Target, the DNA repair protein RadC from Flavobacteriaceae: MFYQNWDIDQLYLQESFKVMLLNNANRVKGIFEVSKGGITGTLVDVRIIFGVALKSMTTAMILAHNHPSGTLKPSMPDRTLTVKIQKAAEFLDIKLLDHLIISPYSEYFSFADEGIL

Starting binder, a nanobody: EVQLVESGGGLVQAGGSLGLSCSASGLRFSIFIMGWYRQAPGKQREFVARIIGKSTINYADTVKGRFTISRDNAKNTVYLQMNSLKPEDTAVYYCSSVDLDFDEYWGQGTLVTVSS

The site centres on target strand residues Met20, Ile31, Ile62, Ala64, Leu100 and Tyr108, bordered by the N-terminal stretch around Trp6 and by helix residue Asp113. All three binding loops (CDRs) reach it. Numbering is sequential along each chain, not by an antibody scheme. Structures and outcomes alike are computed, not measured. The starting binder is the first working design.

## Round 1

Suppose Ile52Gly and Leu100Phe go in: would predicted binding get an upgrade? No, a large downgrade. In the working design, CDR2's Ile52 rests on target Ile62 and Leu97, and CDR3's Leu100 on target Ser106 and Tyr108. The variant has no reliable placement; lost hydrophobic contact, crowding by the ring, or both may be responsible.

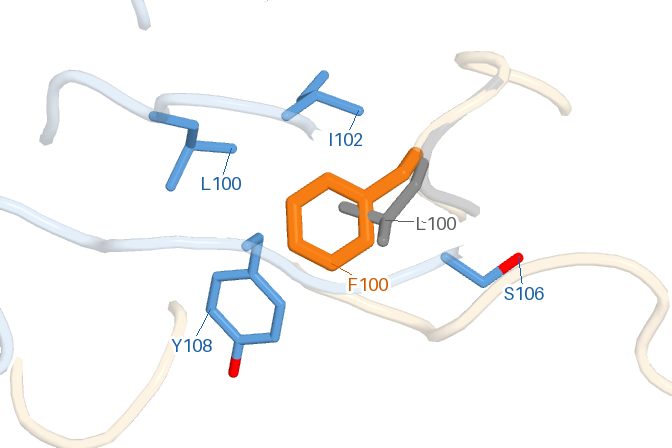
Leu100Phe near target Ser106 and Tyr108, with the old side chain gray, the new one orange and target residues blue. These views use one predicted model apiece and draw its polar contacts as dashes; the text counts only contacts that most of the models share.

## Round 2

Is predicted binding enhanced by Leu100Tyr with Glu104Tyr? No, it is diminished. Binder Glu104 only grazes target Tyr3, leaving little to lose there. The variant's placement is again uncertain, hinting that binder position 100 accommodates rings poorly.

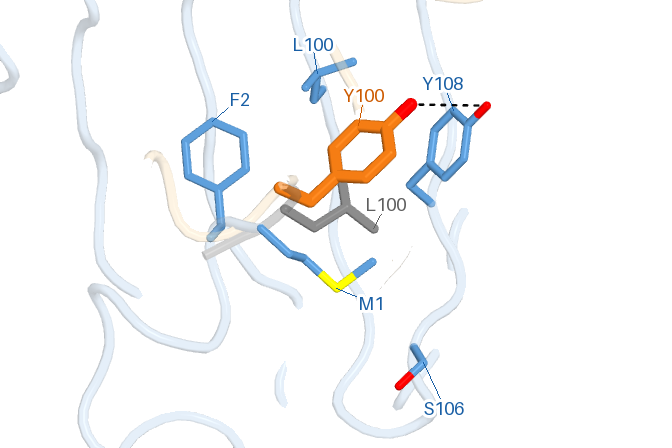
Leu100Tyr near target Leu100, Ser106 and Tyr108.

## Round 3

How do Arg50Lys and Asp103Leu fare against the working design? About equally, by prediction, so neither is kept. CDR2's Lys50 gains a hydrogen bond to the backbone of target Asn26, while CDR3's Leu103 trades a bond to target Asn5 for contact with Tyr3. Gains and losses may cancel.

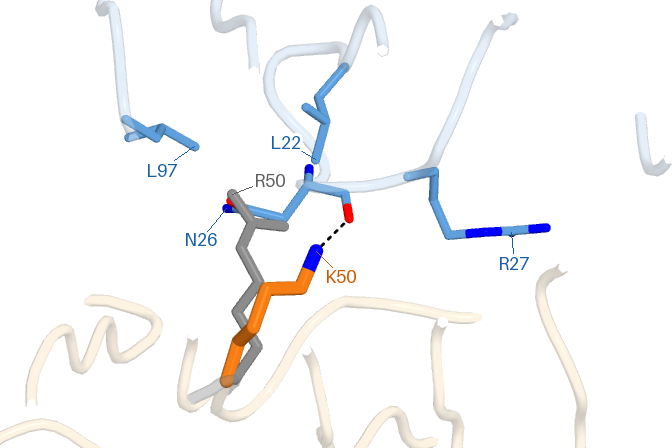
Arg50Lys near target Leu22, Asn26 and Leu97.

## Round 4

If the binder carried Arg28Tyr, Phe32Leu and Ile52Val, would its modelled binding strengthen? No, it would weaken. Position 28 contributes little either way. CDR1's Leu32 loses target Ile62, and CDR2's Val52 loses target Leu97, so these smaller side chains probably cover the hydrophobic surface less fully.

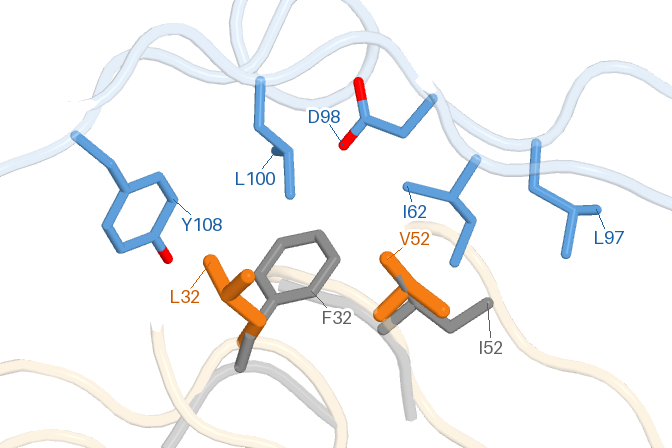
Phe32Leu and Ile52Val near target Ile62, Leu97, Leu100 and Tyr108.

## Round 5

Do Ser30Ile and Gly53Ala make a better predicted binder? Yes, and both enter the working design. CDR1's Ile30 gives up serine's hydrogen bond to the backbone of target Ser106, but CDR2's Ala53 now sits against target Tyr108. A methyl group meeting that ring is a plausible gain, though neither substitution is tested alone.

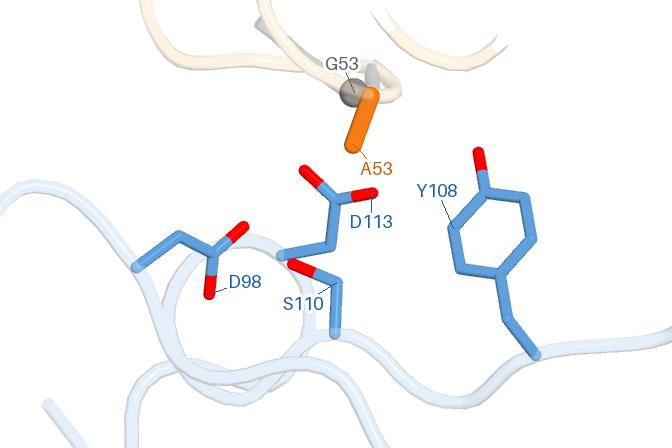
Gly53Ala near target Tyr108 and Asp113.

## Round 6

Would swapping in Phe32Met, Asp103Asn and Glu104Ile be an upgrade? No, a predicted downgrade. Binder Ile104 reaches target Val28 and Ile31, and position 103 has no steady partner either way. However, binder Met32 keeps only target Leu100, losing Met20 and Tyr108; a flexible chain may substitute poorly for a broad ring.

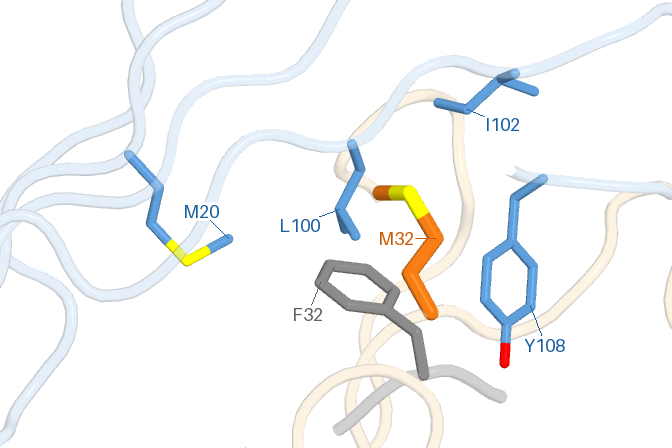
Phe32Met near target Met20, Leu100 and Tyr108.

## Round 7

Do Ala53Leu, Lys54Gly and Leu100Phe enhance modelled binding? No, they greatly diminish it. The variant finds no dependable position. It enlarges both binder residues 53 and 100 beside target Tyr108 and removes the lysine side chain lying against target Asp113, so several causes are possible.

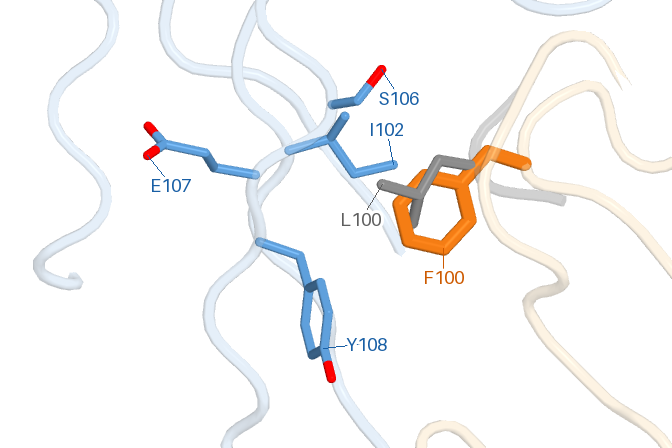
Leu100Phe near target Ile102, Ser106 and Tyr108.

## Round 8

How does the variant with Phe32Met and Glu104Ile compare? It is predicted to fare worse. Binder Met32 again loses target Met20 and Tyr108, while binder Ile104 gains target Val28. Asp103Asn is therefore not needed for the decline, and the missing ring is the likelier cause.

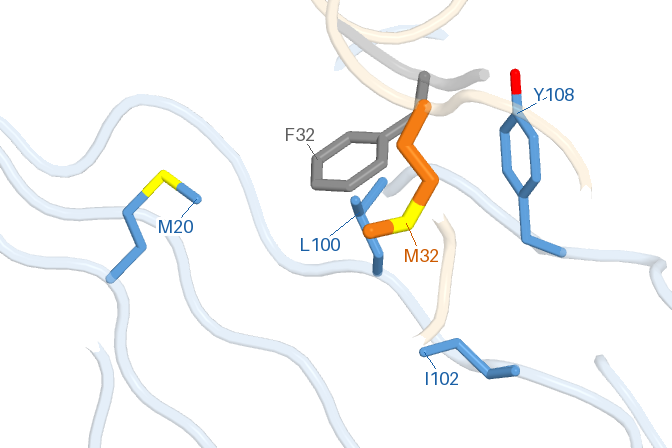
Phe32Met beside target Met20, Leu100, Ile102 and Tyr108.

## Round 9

With Ile30Leu and Asp101Arg, would binding get stronger? No, it is expected to stay about the same, and neither is kept. Binder Leu30 settles against target Ser106. CDR3's Arg101 replaces packing on target Trp6 with a hydrogen bond to its backbone, so reversing the charge brings no evident benefit.

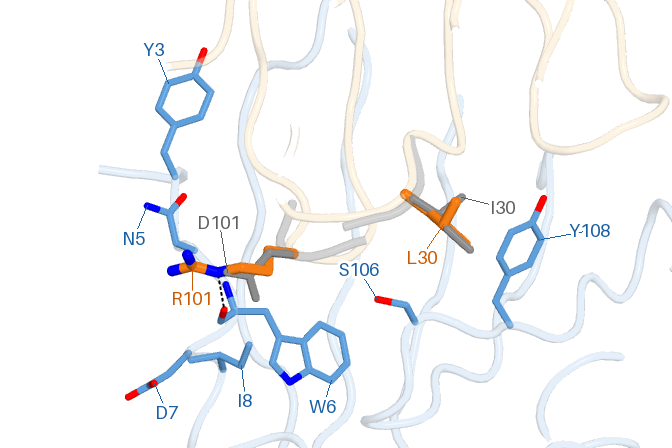
Asp101Arg and Ile30Leu near target Trp6, Ser106 and Tyr108.

## Round 10

Do Phe29Ser, Asn58Ala and Asp101Leu improve this binder? Yes, by prediction, and all three carry forward. Binder positions 29 and 58 have little contact before or after. Binder Leu101 forms a backbone-to-backbone hydrogen bond with target Trp6 and leans on target Ile8. That hydrophobic pairing is the likeliest gain, despite binder Arg50 losing target Asn26.

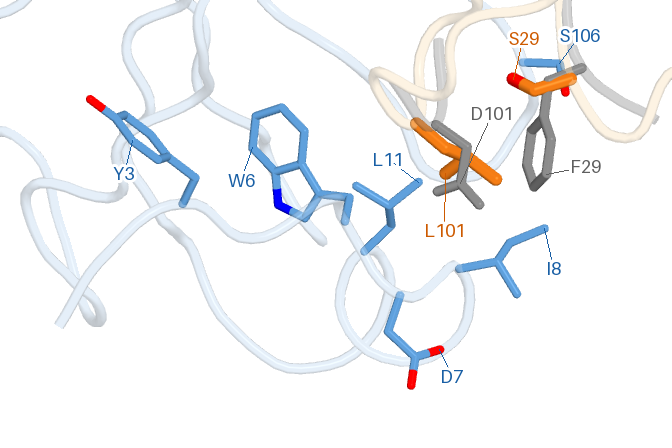
Asp101Leu and Phe29Ser near target Trp6, Ile8, Leu11 and Ser106.

## Round 11

Suppose the binder takes Phe32Glu and Glu104Gln: is that an upgrade? No, a steep predicted downgrade, with no trustworthy docked arrangement. Binder Glu104 only brushes target Val28, whereas Phe32 covers target Ile62 and Leu100. A carboxylate among those hydrophobic side chains, near target Asp98, is probably costly.

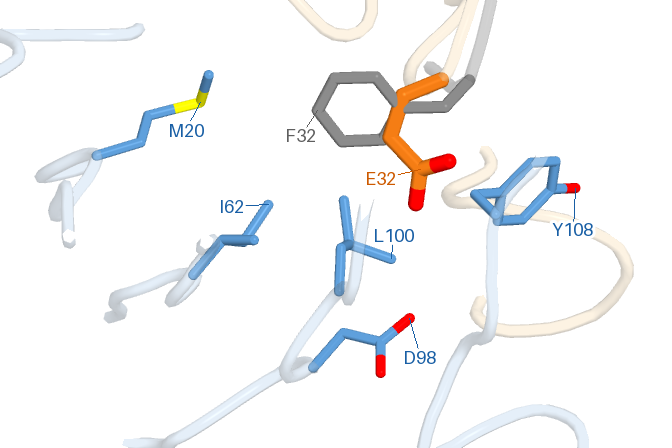
Phe32Glu near target Ile62, Asp98 and Leu100.

## Round 12

Is computed binding enhanced by Ile33Val with Phe102Trp? No, it is diminished. CDR3's Trp102 keeps target Met20, Ile31 and Ala64 and reaches further neighbours, including Lys18 and Ile62; CDR1's Val33 loses a faint touch on target Met20. The contacts do not explain the decline, though the larger ring may fit with strain.

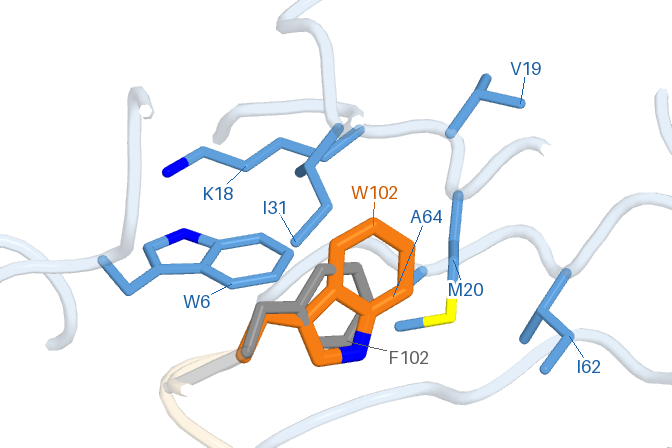
Phe102Trp near target Trp6, Met20, Ile31 and Ala64.

## Round 13

How does a binder with Leu101Gly and Phe102Gln fare? Worse, in the model. Binder Gly101 loses target Ile8, and its backbone bond shifts from target Trp6 to Asn5. Binder Gln102 leaves target Met20, Ile31 and Ala64 for Asn5. Without these hydrophobic anchors, the loop appears to slip.

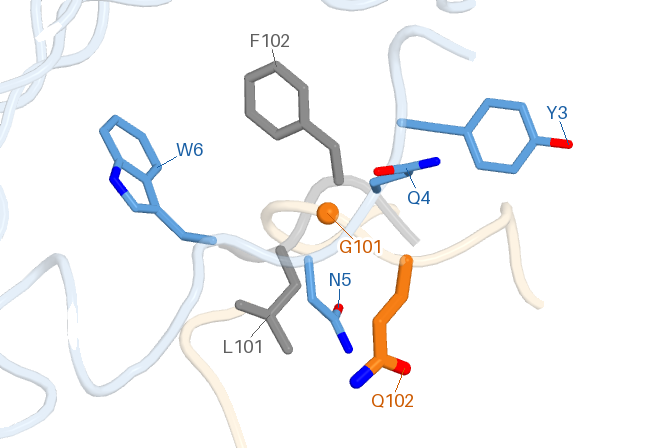
Phe102Gln and Leu101Gly near target Asn5 and Trp6, with the old binder laid onto the new pose.

## Round 14

If the binder carried Asp103Asn and Glu104Ile, would predicted binding strengthen? Yes, and both join the working design. Binder Asn103 preserves the hydrogen bond to target Asn5, while Ile104 supplies a nonpolar partner for target Tyr3 and Val28. This points further to Met32 as the problem in rounds 6 and 8, although the background has since changed.

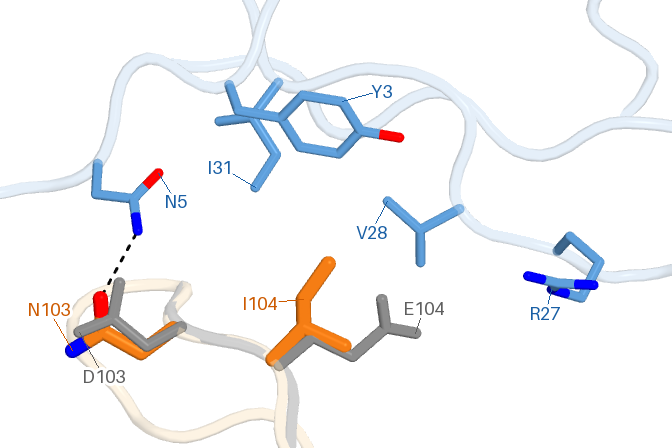
Glu104Ile and Asp103Asn near target Tyr3, Asn5 and Val28.

## Round 15

Do Phe32Tyr and Asn103Lys make a better binder? The prediction is yes, and both are kept. Binder Tyr32 retains target Ile62 and Leu100 and adds a hydrogen bond to target Asp98, presumably through its hydroxyl. Binder Lys103 now lies against target Asn5 without bonding to it. Tyrosine offers the clearer explanation, but the pair shares the credit.

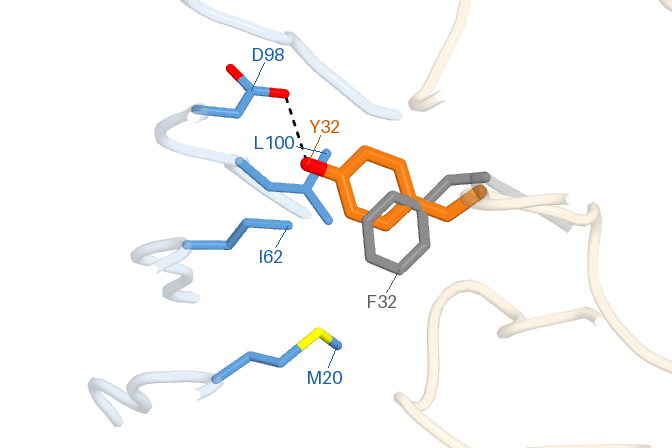
Phe32Tyr near target Ile62, Asp98 and Leu100.

## Round 16

Would introducing Ile30Ser, Tyr32Leu and Leu101Asp be an upgrade? No, a large predicted downgrade. Binder Ser30 regains its bond to target Ser106, but Leu32 loses target Ile62 and Asp98, and Asp101 abandons target Trp6, Ile8 and Leu11. One restored hydrogen bond apparently cannot repay those losses.

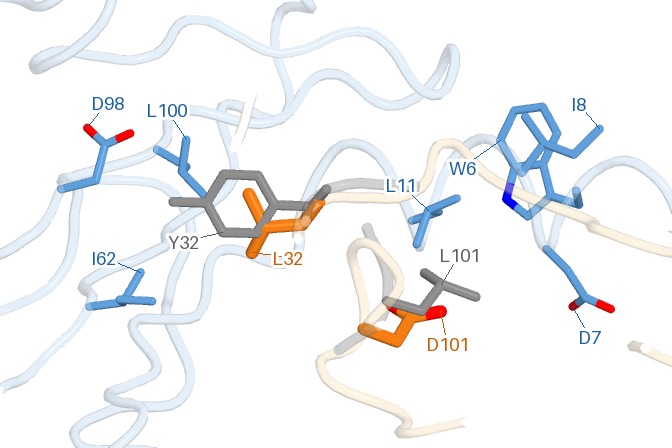
Leu101Asp and Tyr32Leu near target Trp6, Ile8, Ile62 and Asp98.

## Round 17

Do Ile30Phe, Leu101Phe and Phe102Tyr enhance predicted binding? No, they diminish it. Binder Phe30 gains target Tyr108 while binder Ala53 loses it, and Phe101 keeps leucine's partners. Binder Tyr102 loses target Asn5 and Leu100. Its hydroxyl may suit the hydrophobic pocket poorly, or the combined bulk may disturb the fit.

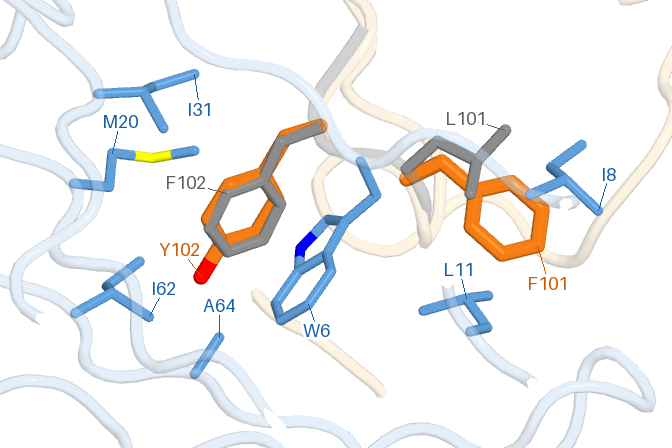
Phe102Tyr and Leu101Phe near target Trp6, Ile8, Met20 and Ala64.

## Round 18

How do Tyr32Arg and Ile52Glu fare against the working design? Far worse by prediction, with no convincing placement. Both put charges where binder side chains cover target Ile62 and its neighbours Leu100 and Leu97. This surface probably cannot compensate charged groups for the water they would shed.

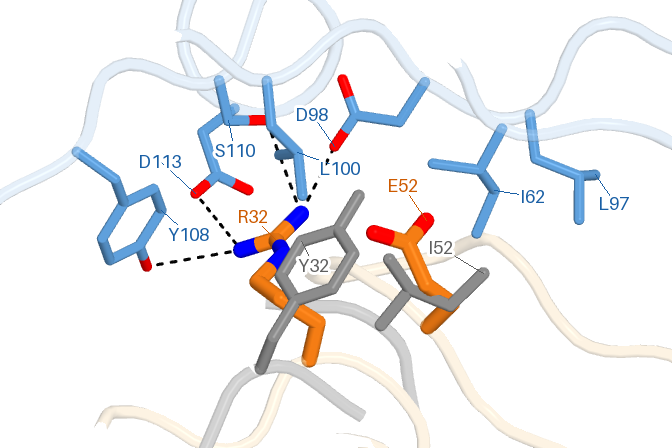
Tyr32Arg and Ile52Glu near target Ile62, Leu97, Asp98 and Leu100.

## Round 19

With Leu101Asp and Phe102Leu, would modelled binding get stronger? No, it would weaken sharply. Binder Asp101 loses target Ile8, Leu11 and the backbone bond to Trp6. Binder Leu102 still meets target Met20 and Ile31 but no longer Ala64 or Leu100, suggesting it underfills the pocket.

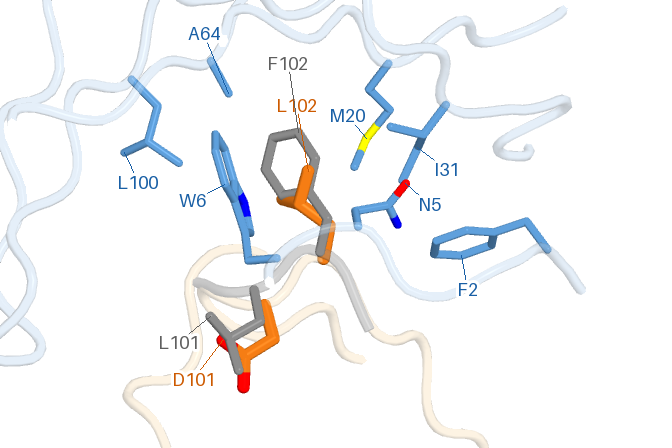
Phe102Leu and Leu101Asp near target Trp6, Met20, Ile31 and Ala64.

## What this target wants

The best design comes from round 15 and is predicted, with a confidently modelled interface, to bind far better than the start. It carries Phe29Ser, Ser30Ile, Phe32Tyr, Gly53Ala, Asn58Ala, Asp101Leu, Asp103Lys and Glu104Ile.

Its sequence: EVQLVESGGGLVQAGGSLGLSCSASGLRSIIYIMGWYRQAPGKQREFVARIIAKSTIAYADTVKGRFTISRDNAKNTVYLQMNSLKPEDTAVYYCSSVDLLFKIYWGQGTLVTVSS

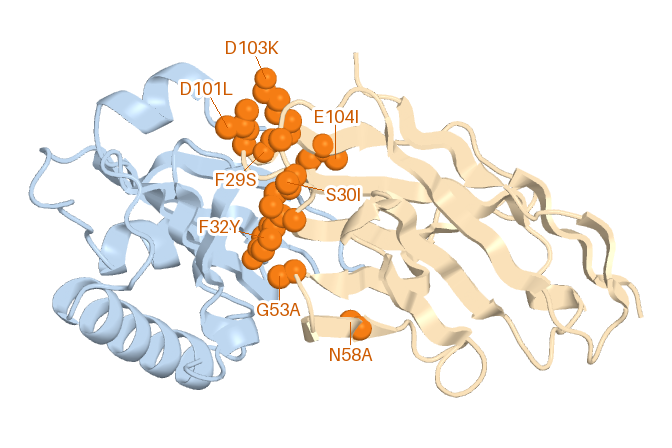
The whole final complex, with the target pale blue, the binder pale orange and side chains that differ from the start as orange spheres.

The predictions favor a hydrophobic centre with closely fitted side chains. Binder position 102 does best with phenylalanine against target Met20, Ile31 and Ala64. Binder position 32 favors an aromatic ring over target Ile62 and Leu100, with tyrosine also reaching Asp98. Binder Ile52 covers target Ile62 and Leu97, while Ala53 and Leu100 meet target Tyr108.

Around that centre, the models favor binder Leu101 against target Trp6, Ile8 and Leu11, and Ile104 against target Tyr3 and Val28. Binder Lys54 and Ser55 hydrogen-bond to target Asp113, and position 103 appears tolerant.

The predictions argue against charged or smaller residues at binder positions 32 and 52, rings at 100, aspartate or glycine at 101, and larger, smaller or more polar replacements at 102. Because substitutions always come in groups, these preferences remain inferences.